Design review of a nanobody against a bacterial DUF1902 protein

The target is a bacterial DUF1902 domain-containing protein, and the sequence used here may be one domain of it.

Target sequence: MSVIFEATIKVDNTNSWFIELKDTVDGRVELCEDLDVFEVKMLELSQDYGGNVDEVKWLKDDNVSPIIIDEIRIKMAQTKAKIEEERGESLTPKDSL

Starting nanobody sequence: EVQVVESGGGLVQPGGSLRLSCAASGFPSSVGPLTIGWYRQAPGNQHERVAIIFSLGRIKYPDSVKGRFTISRDNAKNTGYLQMNSLKSEDTAVYYCATLAKNAEKVVYPYWGQGTQVTVSS

The site is mostly helical. One stretch of the target presents acidic D36, E39 and E44 among nonpolar F38, V40, M42 and L43, another presents I69, I72, R73 and M76, and a strand adds W58. The starting nanobody, which is the first lead, meets this surface with all three CDR loops and part of its framework. Numbering is sequential along each chain and follows no antibody scheme. All structures and binding outcomes here are computed predictions, not measurements.

Our calculations indicate that L100K/V108L/Y109L, all in CDR3, strongly disfavors complex formation. In the current lead, L100 lies against target E39, M42 and L43, V108 meets target F38 and M42, and Y109 has no stable contact. The variant cannot be placed reliably on the target. Burying a lysine charge beside methionine and leucine is a plausible cost, although the replacements cannot be judged separately.

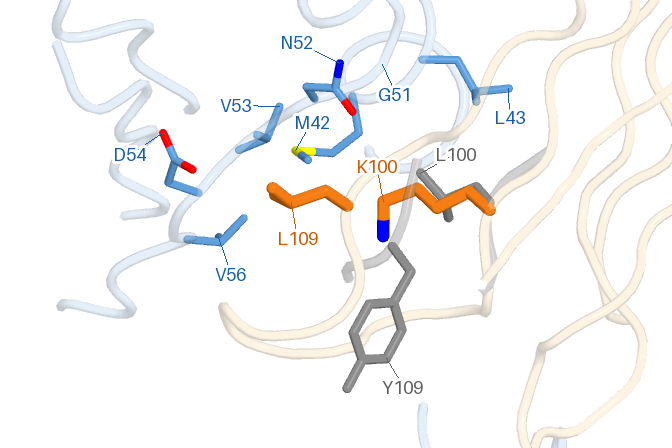
L100K and Y109L laid onto the earlier pose near target M42, L43 and V53, with old side chains gray, new ones orange and target residues blue. Dashes in these pictures mark polar contacts in a single prediction; the text counts only contacts that most of the models share.

For P28S/N103Q/V108I, the predicted binding outlook is likely neutral. Binder P28 and N103 only graze the target, and their replacements make no lasting contact. The pose shifts, binder position 108 trades target F38 and M42 for M76, and binder K102 loses its salt bridge to target E39. The interface appears to absorb this rearrangement, and the current lead stays.

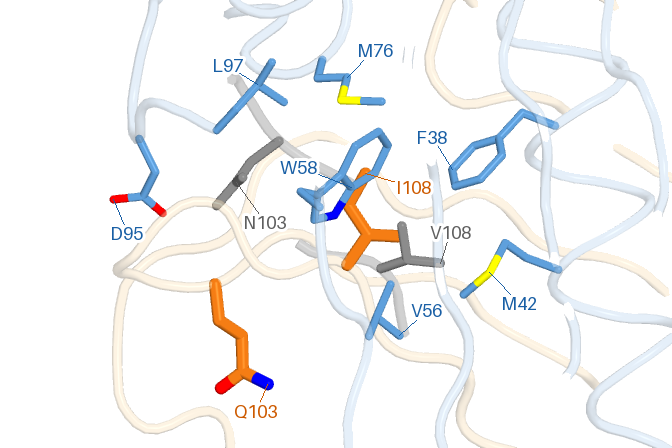
V108I and N103Q with target F38, M42, W58 and M76.

With L100H/V108M/Y111L installed, the nanobody is expected to be a far inferior binder. L100 and V108 normally share target M42, while binder Y111 only brushes target G51. No dependable pose emerges, so there are no new contacts to read. A polar histidine ring and a longer methionine may fit this nonpolar patch less well than leucine and valine.

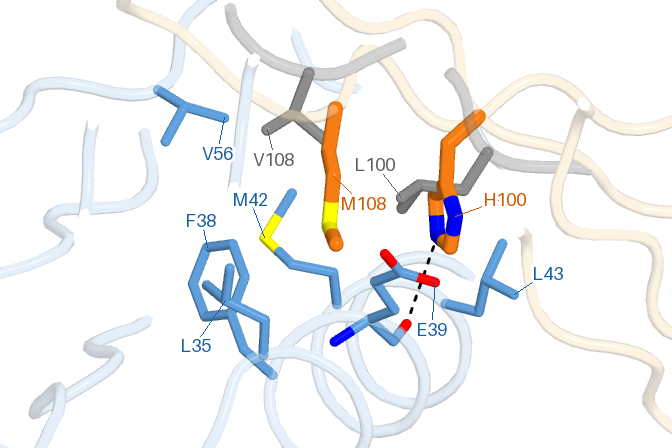
L100H and V108M with target F38, E39, M42 and L43.

According to the prediction, the G32D/R58Q variant binds about as well as the current lead, which is kept. In CDR1, position 32 gives up a faint contact with target T79. In CDR2, the salt bridge from R58 to target D36 dwindles to a light touch from glutamine. That charge pair seems dispensable here, as can happen when water competes for both partners.

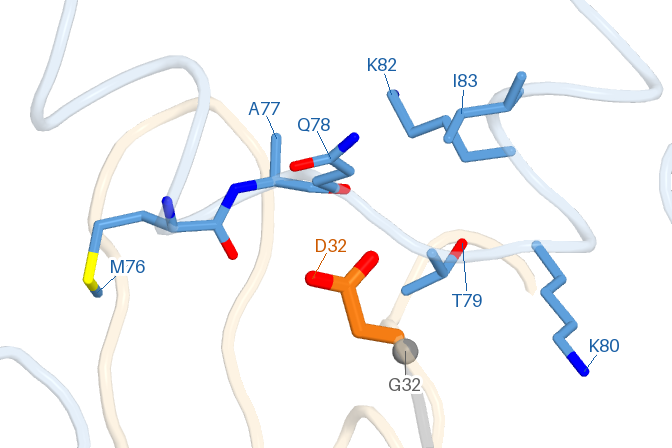
G32D with target T79, K80, K82 and I83.

The calculations indicate that I52D/L56H/P110T strongly disfavors binding. In the current lead, I52 sits at the edge of target V40 and L43, L56 rests on target Q78, and P110 covers target M42, S46 and V53. All three become more polar, and the model finds no convincing complex. An aspartate near the nonpolar part of an already acidic helix is one possible cause.

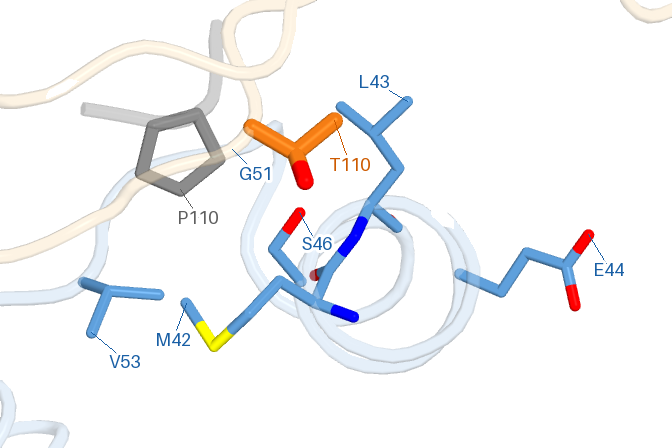
P110T laid onto the earlier pose, with target M42, S46 and V53.

The computed binding outlook for S55N/E105W/K106I is likely negative. In a shifted pose, binder position 55 exchanges its hydrogen bonds to target E39 for one to T79. The new W105 reaches target I9, I72, R73 and M76, but I106 loses the lysine's backbone hydrogen bond to target W58 and its packing against W58 and M76. Binder K102 also leaves M76. The tryptophan's contacts apparently do not repay these losses.

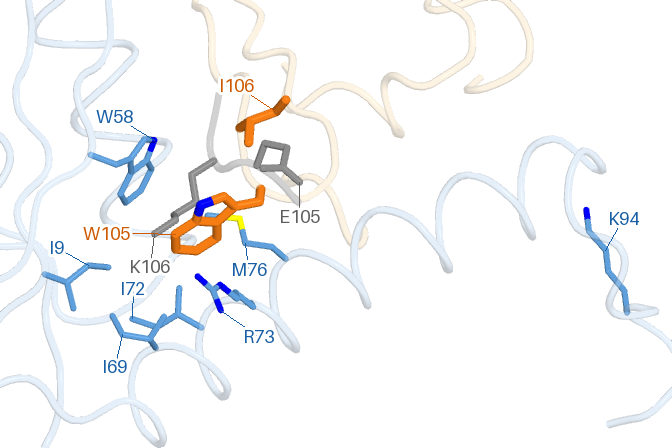
E105W and K106I with target I9, W58, I72, R73 and M76.

With T35L/F54G/V108W in place, the nanobody is predicted to be a much poorer binder. Leucine lacks the hydroxyl that T35 offers target E39, and glycine removes the ring that F54 lays across target D36, E39 and V40. Tryptophan adds considerable bulk where V108 meets target F38 and M42. Any of these could be responsible, and the variant has no trustworthy pose to distinguish them.

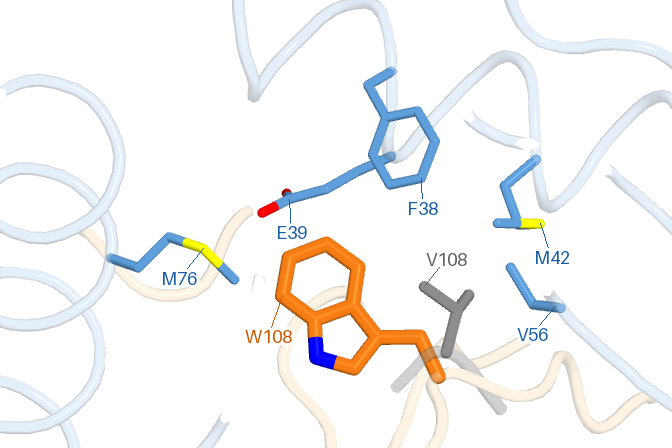
V108W with target F38, E39, M42 and V56.

According to the prediction, P33A/N103Y/K106D binds better than the current lead, and it is carried forward. The pose shifts, and A33 retains only a trace of the proline's packing against target T79 and I83. Y103 makes no persistent contact. D106 keeps the backbone hydrogen bond to target W58 but gives up packing against W58 and M76. These changes are mostly losses and do not explain the improvement.

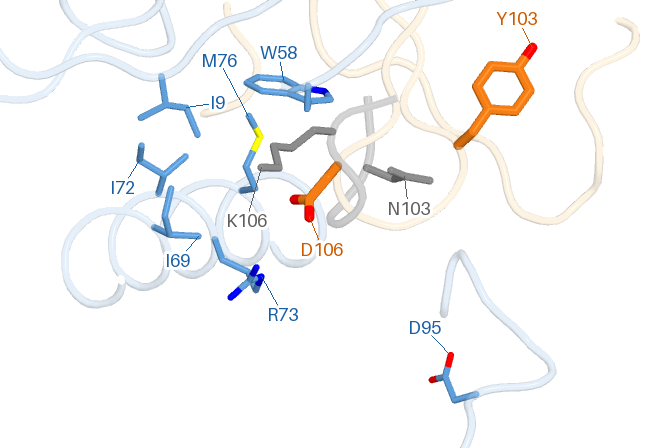
K106D and N103Y with target W58, R73 and M76.

Our calculations indicate that G32M/T35N/R58Y disfavors complex formation. M32 gains contact with target K80 and I83, while Y58 forfeits the salt bridge to target D36. Where T35 both hydrogen bonds to and lies against target E39, N35 bonds to its backbone and leans on target L43. Binder L100 loses L43, and binder Y109 loses target E55. Since losing the salt bridge was tolerated earlier, disturbance around position 35 is a reasonable suspect.

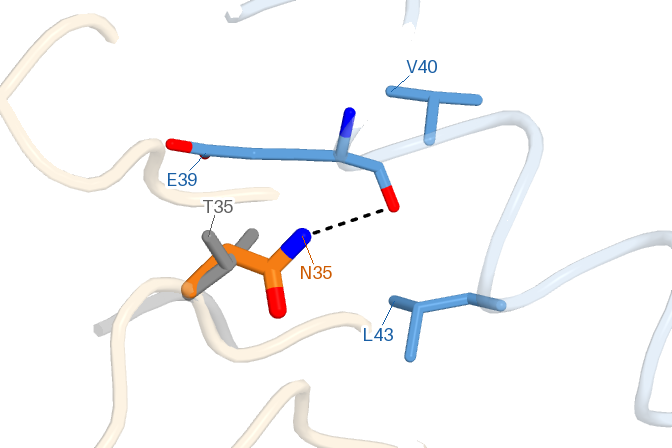
T35N with target E39, V40 and L43.

For Y103N/D106F, the modelled binding outlook is likely positive, and the variant becomes the current lead. F106 preserves the backbone hydrogen bond to target W58 and, as the pose adjusts, settles among target W58, I69, I72, R73 and M76. An aromatic ring suits this largely nonpolar pocket, which aspartate does not fill. Binder K102 and V108 also gain packing against target E39 and W58, respectively. The restored N103 only skims target M76, so phenylalanine is the likelier contributor, though it is not tested alone.

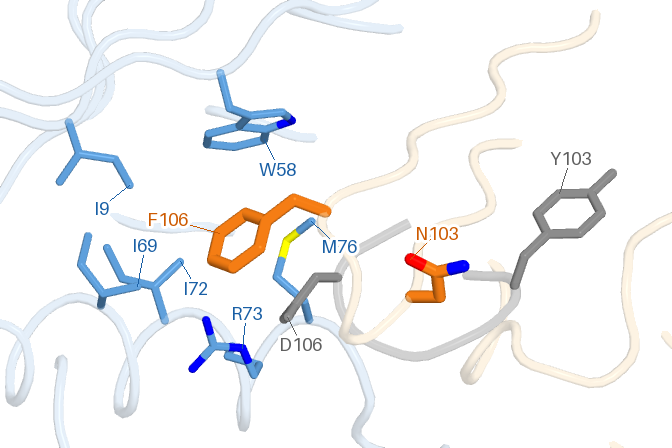
D106F and Y103N with target W58, I69, I72, R73 and M76.

With I52V/A98L/Y111I installed, the nanobody is expected to be an inferior binder. The shorter V52 nearly loses target V40, L98 meets target L43 as alanine already does, and I111 drops a marginal contact with target G51. The pose moves, separating binder V108 from target F38 and breaking the hydrogen bond from binder W112 to target S46. Extra bulk at position 98 may push the nanobody out of its close fit along the helix.

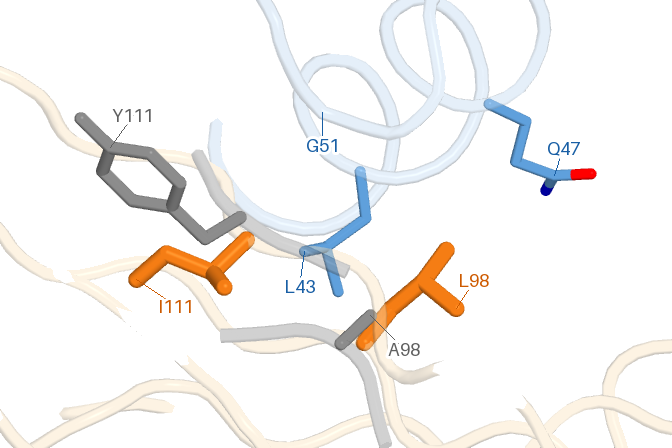
A98L and Y111I with target L43, Q47 and G51.

The prediction has S30D/L56S/P110L binding better than the current lead, and all three replacements are kept. D30 has no regular target contact. S56 gives up the leucine's packing against target K75, Q78, I83 and L91 and hydrogen bonds to target D36. L110 retains target M42 and S46 while exchanging V53 for L43 and G51. In the shifted pose, binder H47 loses a hydrogen bond to target Q47 and binder W112 leaves target G50. The new polar bond and fuller cover of the nonpolar helix face may outweigh those losses.

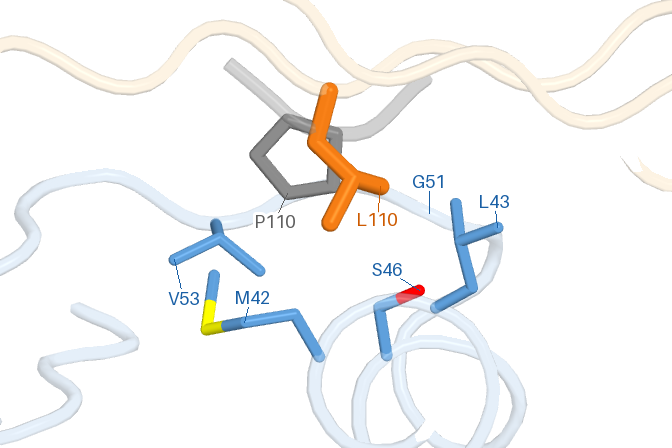
P110L with target M42, L43, S46, G51 and V53.

Our calculations indicate that A33Y/L100I/N103Y strongly disfavors complex formation. Y33 adds contact with target T79 but loses the alanine's backbone-to-backbone hydrogen bond with target Q78. I100 holds target E39 and L43 but no longer reaches M42. Despite some new packing elsewhere, binder R49 and I52 leave target V40, and binder S55 loses its backbone bond to target E39. Y103 was part of an earlier improvement, which points tentatively to bulk at 33 or altered branching at 100.

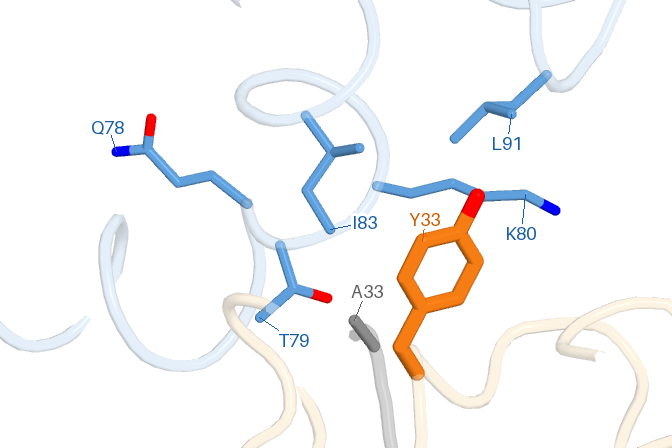
A33Y with target Q78, T79, K80 and I83.

The predicted binding outlook for S55H/F106Q is strongly negative. Q106 keeps the backbone bond to target W58 and still meets W58 and M76, but loses target I69, I72 and R73. H55 retains only the backbone bond to target E39. The pose shifts, and although a few contacts form, binder I52, S56 and A98 part from target V40, D36 and L43, respectively. A polar amide probably fills the pocket poorly, and the larger histidine may add to the cost.

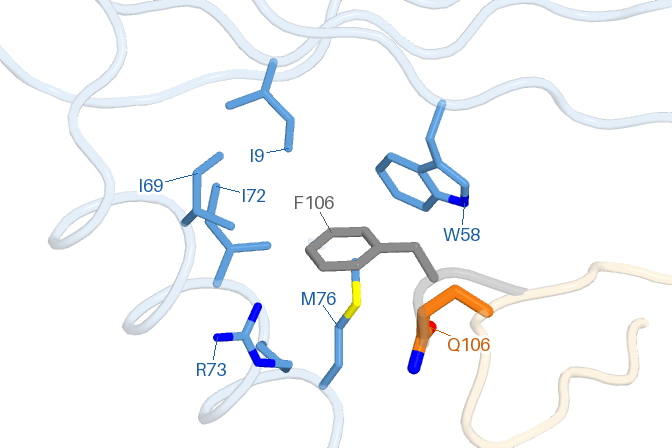
F106Q with target W58, I69, I72, R73 and M76.

With S55A/A104V installed, the nanobody is predicted to be a roughly equivalent binder, so the current lead stands. A55 loses the side-chain hydrogen bond to target E39 but keeps the backbone one. V104 trades a backbone bond to target R73 for packing against A77. As the pose shifts, binder K102 moves its packing from target E39 to F38, and binder L100 loses target L43. The serine hydroxyl seems nonessential, unless the valine compensates for it.

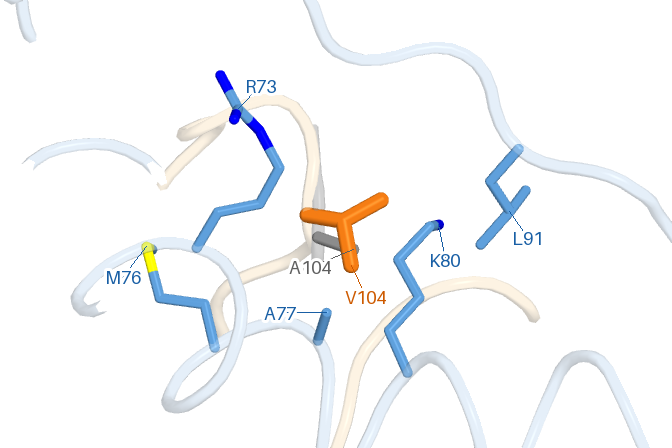
A104V, with the old binder laid onto the new pose near target R73, M76 and A77.

According to the prediction, S55T/T99F/K102L binds worse than the current lead. T55 preserves the serine's hydrogen bonds to target E39, and binder position 99 hardly reaches target L43 with either side chain. L102 stays on target M76 but cannot form the lysine's salt bridge to E39. The pose shifts, and binder F106 picks up target I9. The lost charge pair may matter, but it also disappeared in the neutral P28S/N103Q/V108I variant, so added bulk at 55 or 99 could share the cost.

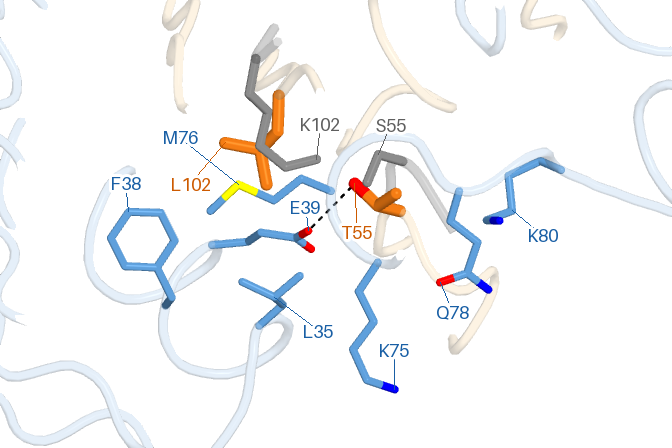
K102L and S55T with target F38, E39 and M76.

The best design overall is the lead established by S30D/L56S/P110L. It differs from the start by S30D/P33A/L56S/K106F/P110L, is predicted to bind far better, and has a confidently modelled interface.

Final nanobody sequence: EVQVVESGGGLVQPGGSLRLSCAASGFPSDVGALTIGWYRQAPGNQHERVAIIFSSGRIKYPDSVKGRFTISRDNAKNTGYLQMNSLKSEDTAVYYCATLAKNAEFVVYLYWGQGTQVTVSS

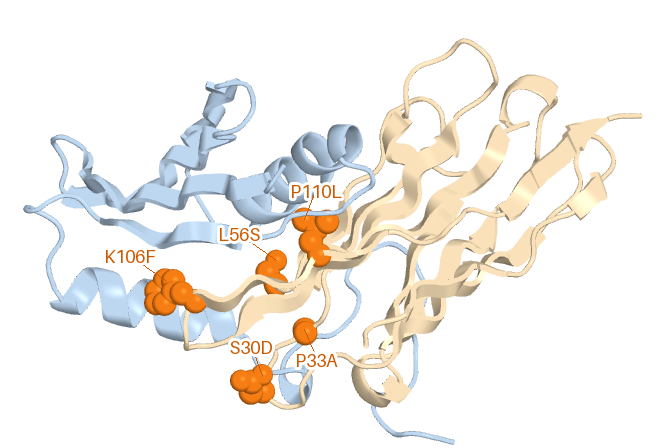
The whole final complex, with the target pale blue, the binder pale orange and side chains that differ from the start as orange spheres.

The predictions favor a binder that covers two nonpolar areas with CDR3. The target pocket formed by W58, I69, I72, R73 and M76 is best served, among the residues tried, by phenylalanine at binder position 106, with its backbone bonded to W58. The target helix face at F38, M42 and L43 suits aliphatic side chains: leucine at binder positions 100 and 110, a small alanine at 98, and valine at 108, where isoleucine is also tolerated. Binder I52 and F54 extend this cover over target V40.

Around that core, the favored design supplies polar partners for the target's acids. Binder T35, S55 and K102 engage target E39, binder S56 and R58 engage target D36, and framework Y39 and R49 engage target E44. Framework W112 hydrogen bonds to target S46, and the backbone of the small binder residue A33 pairs with that of target Q78. The charge of R58 and the hydroxyl of S55 appear negotiable.

The predictions disfavor variants that replace binder L100, put methionine or tryptophan at 108, remove the ring at 54 or 106, place an acid at 52, or enlarge 33, 55 or 98. Every variant combines replacements, so these preferences are inferences from groups of changes, strongest where several variants agree.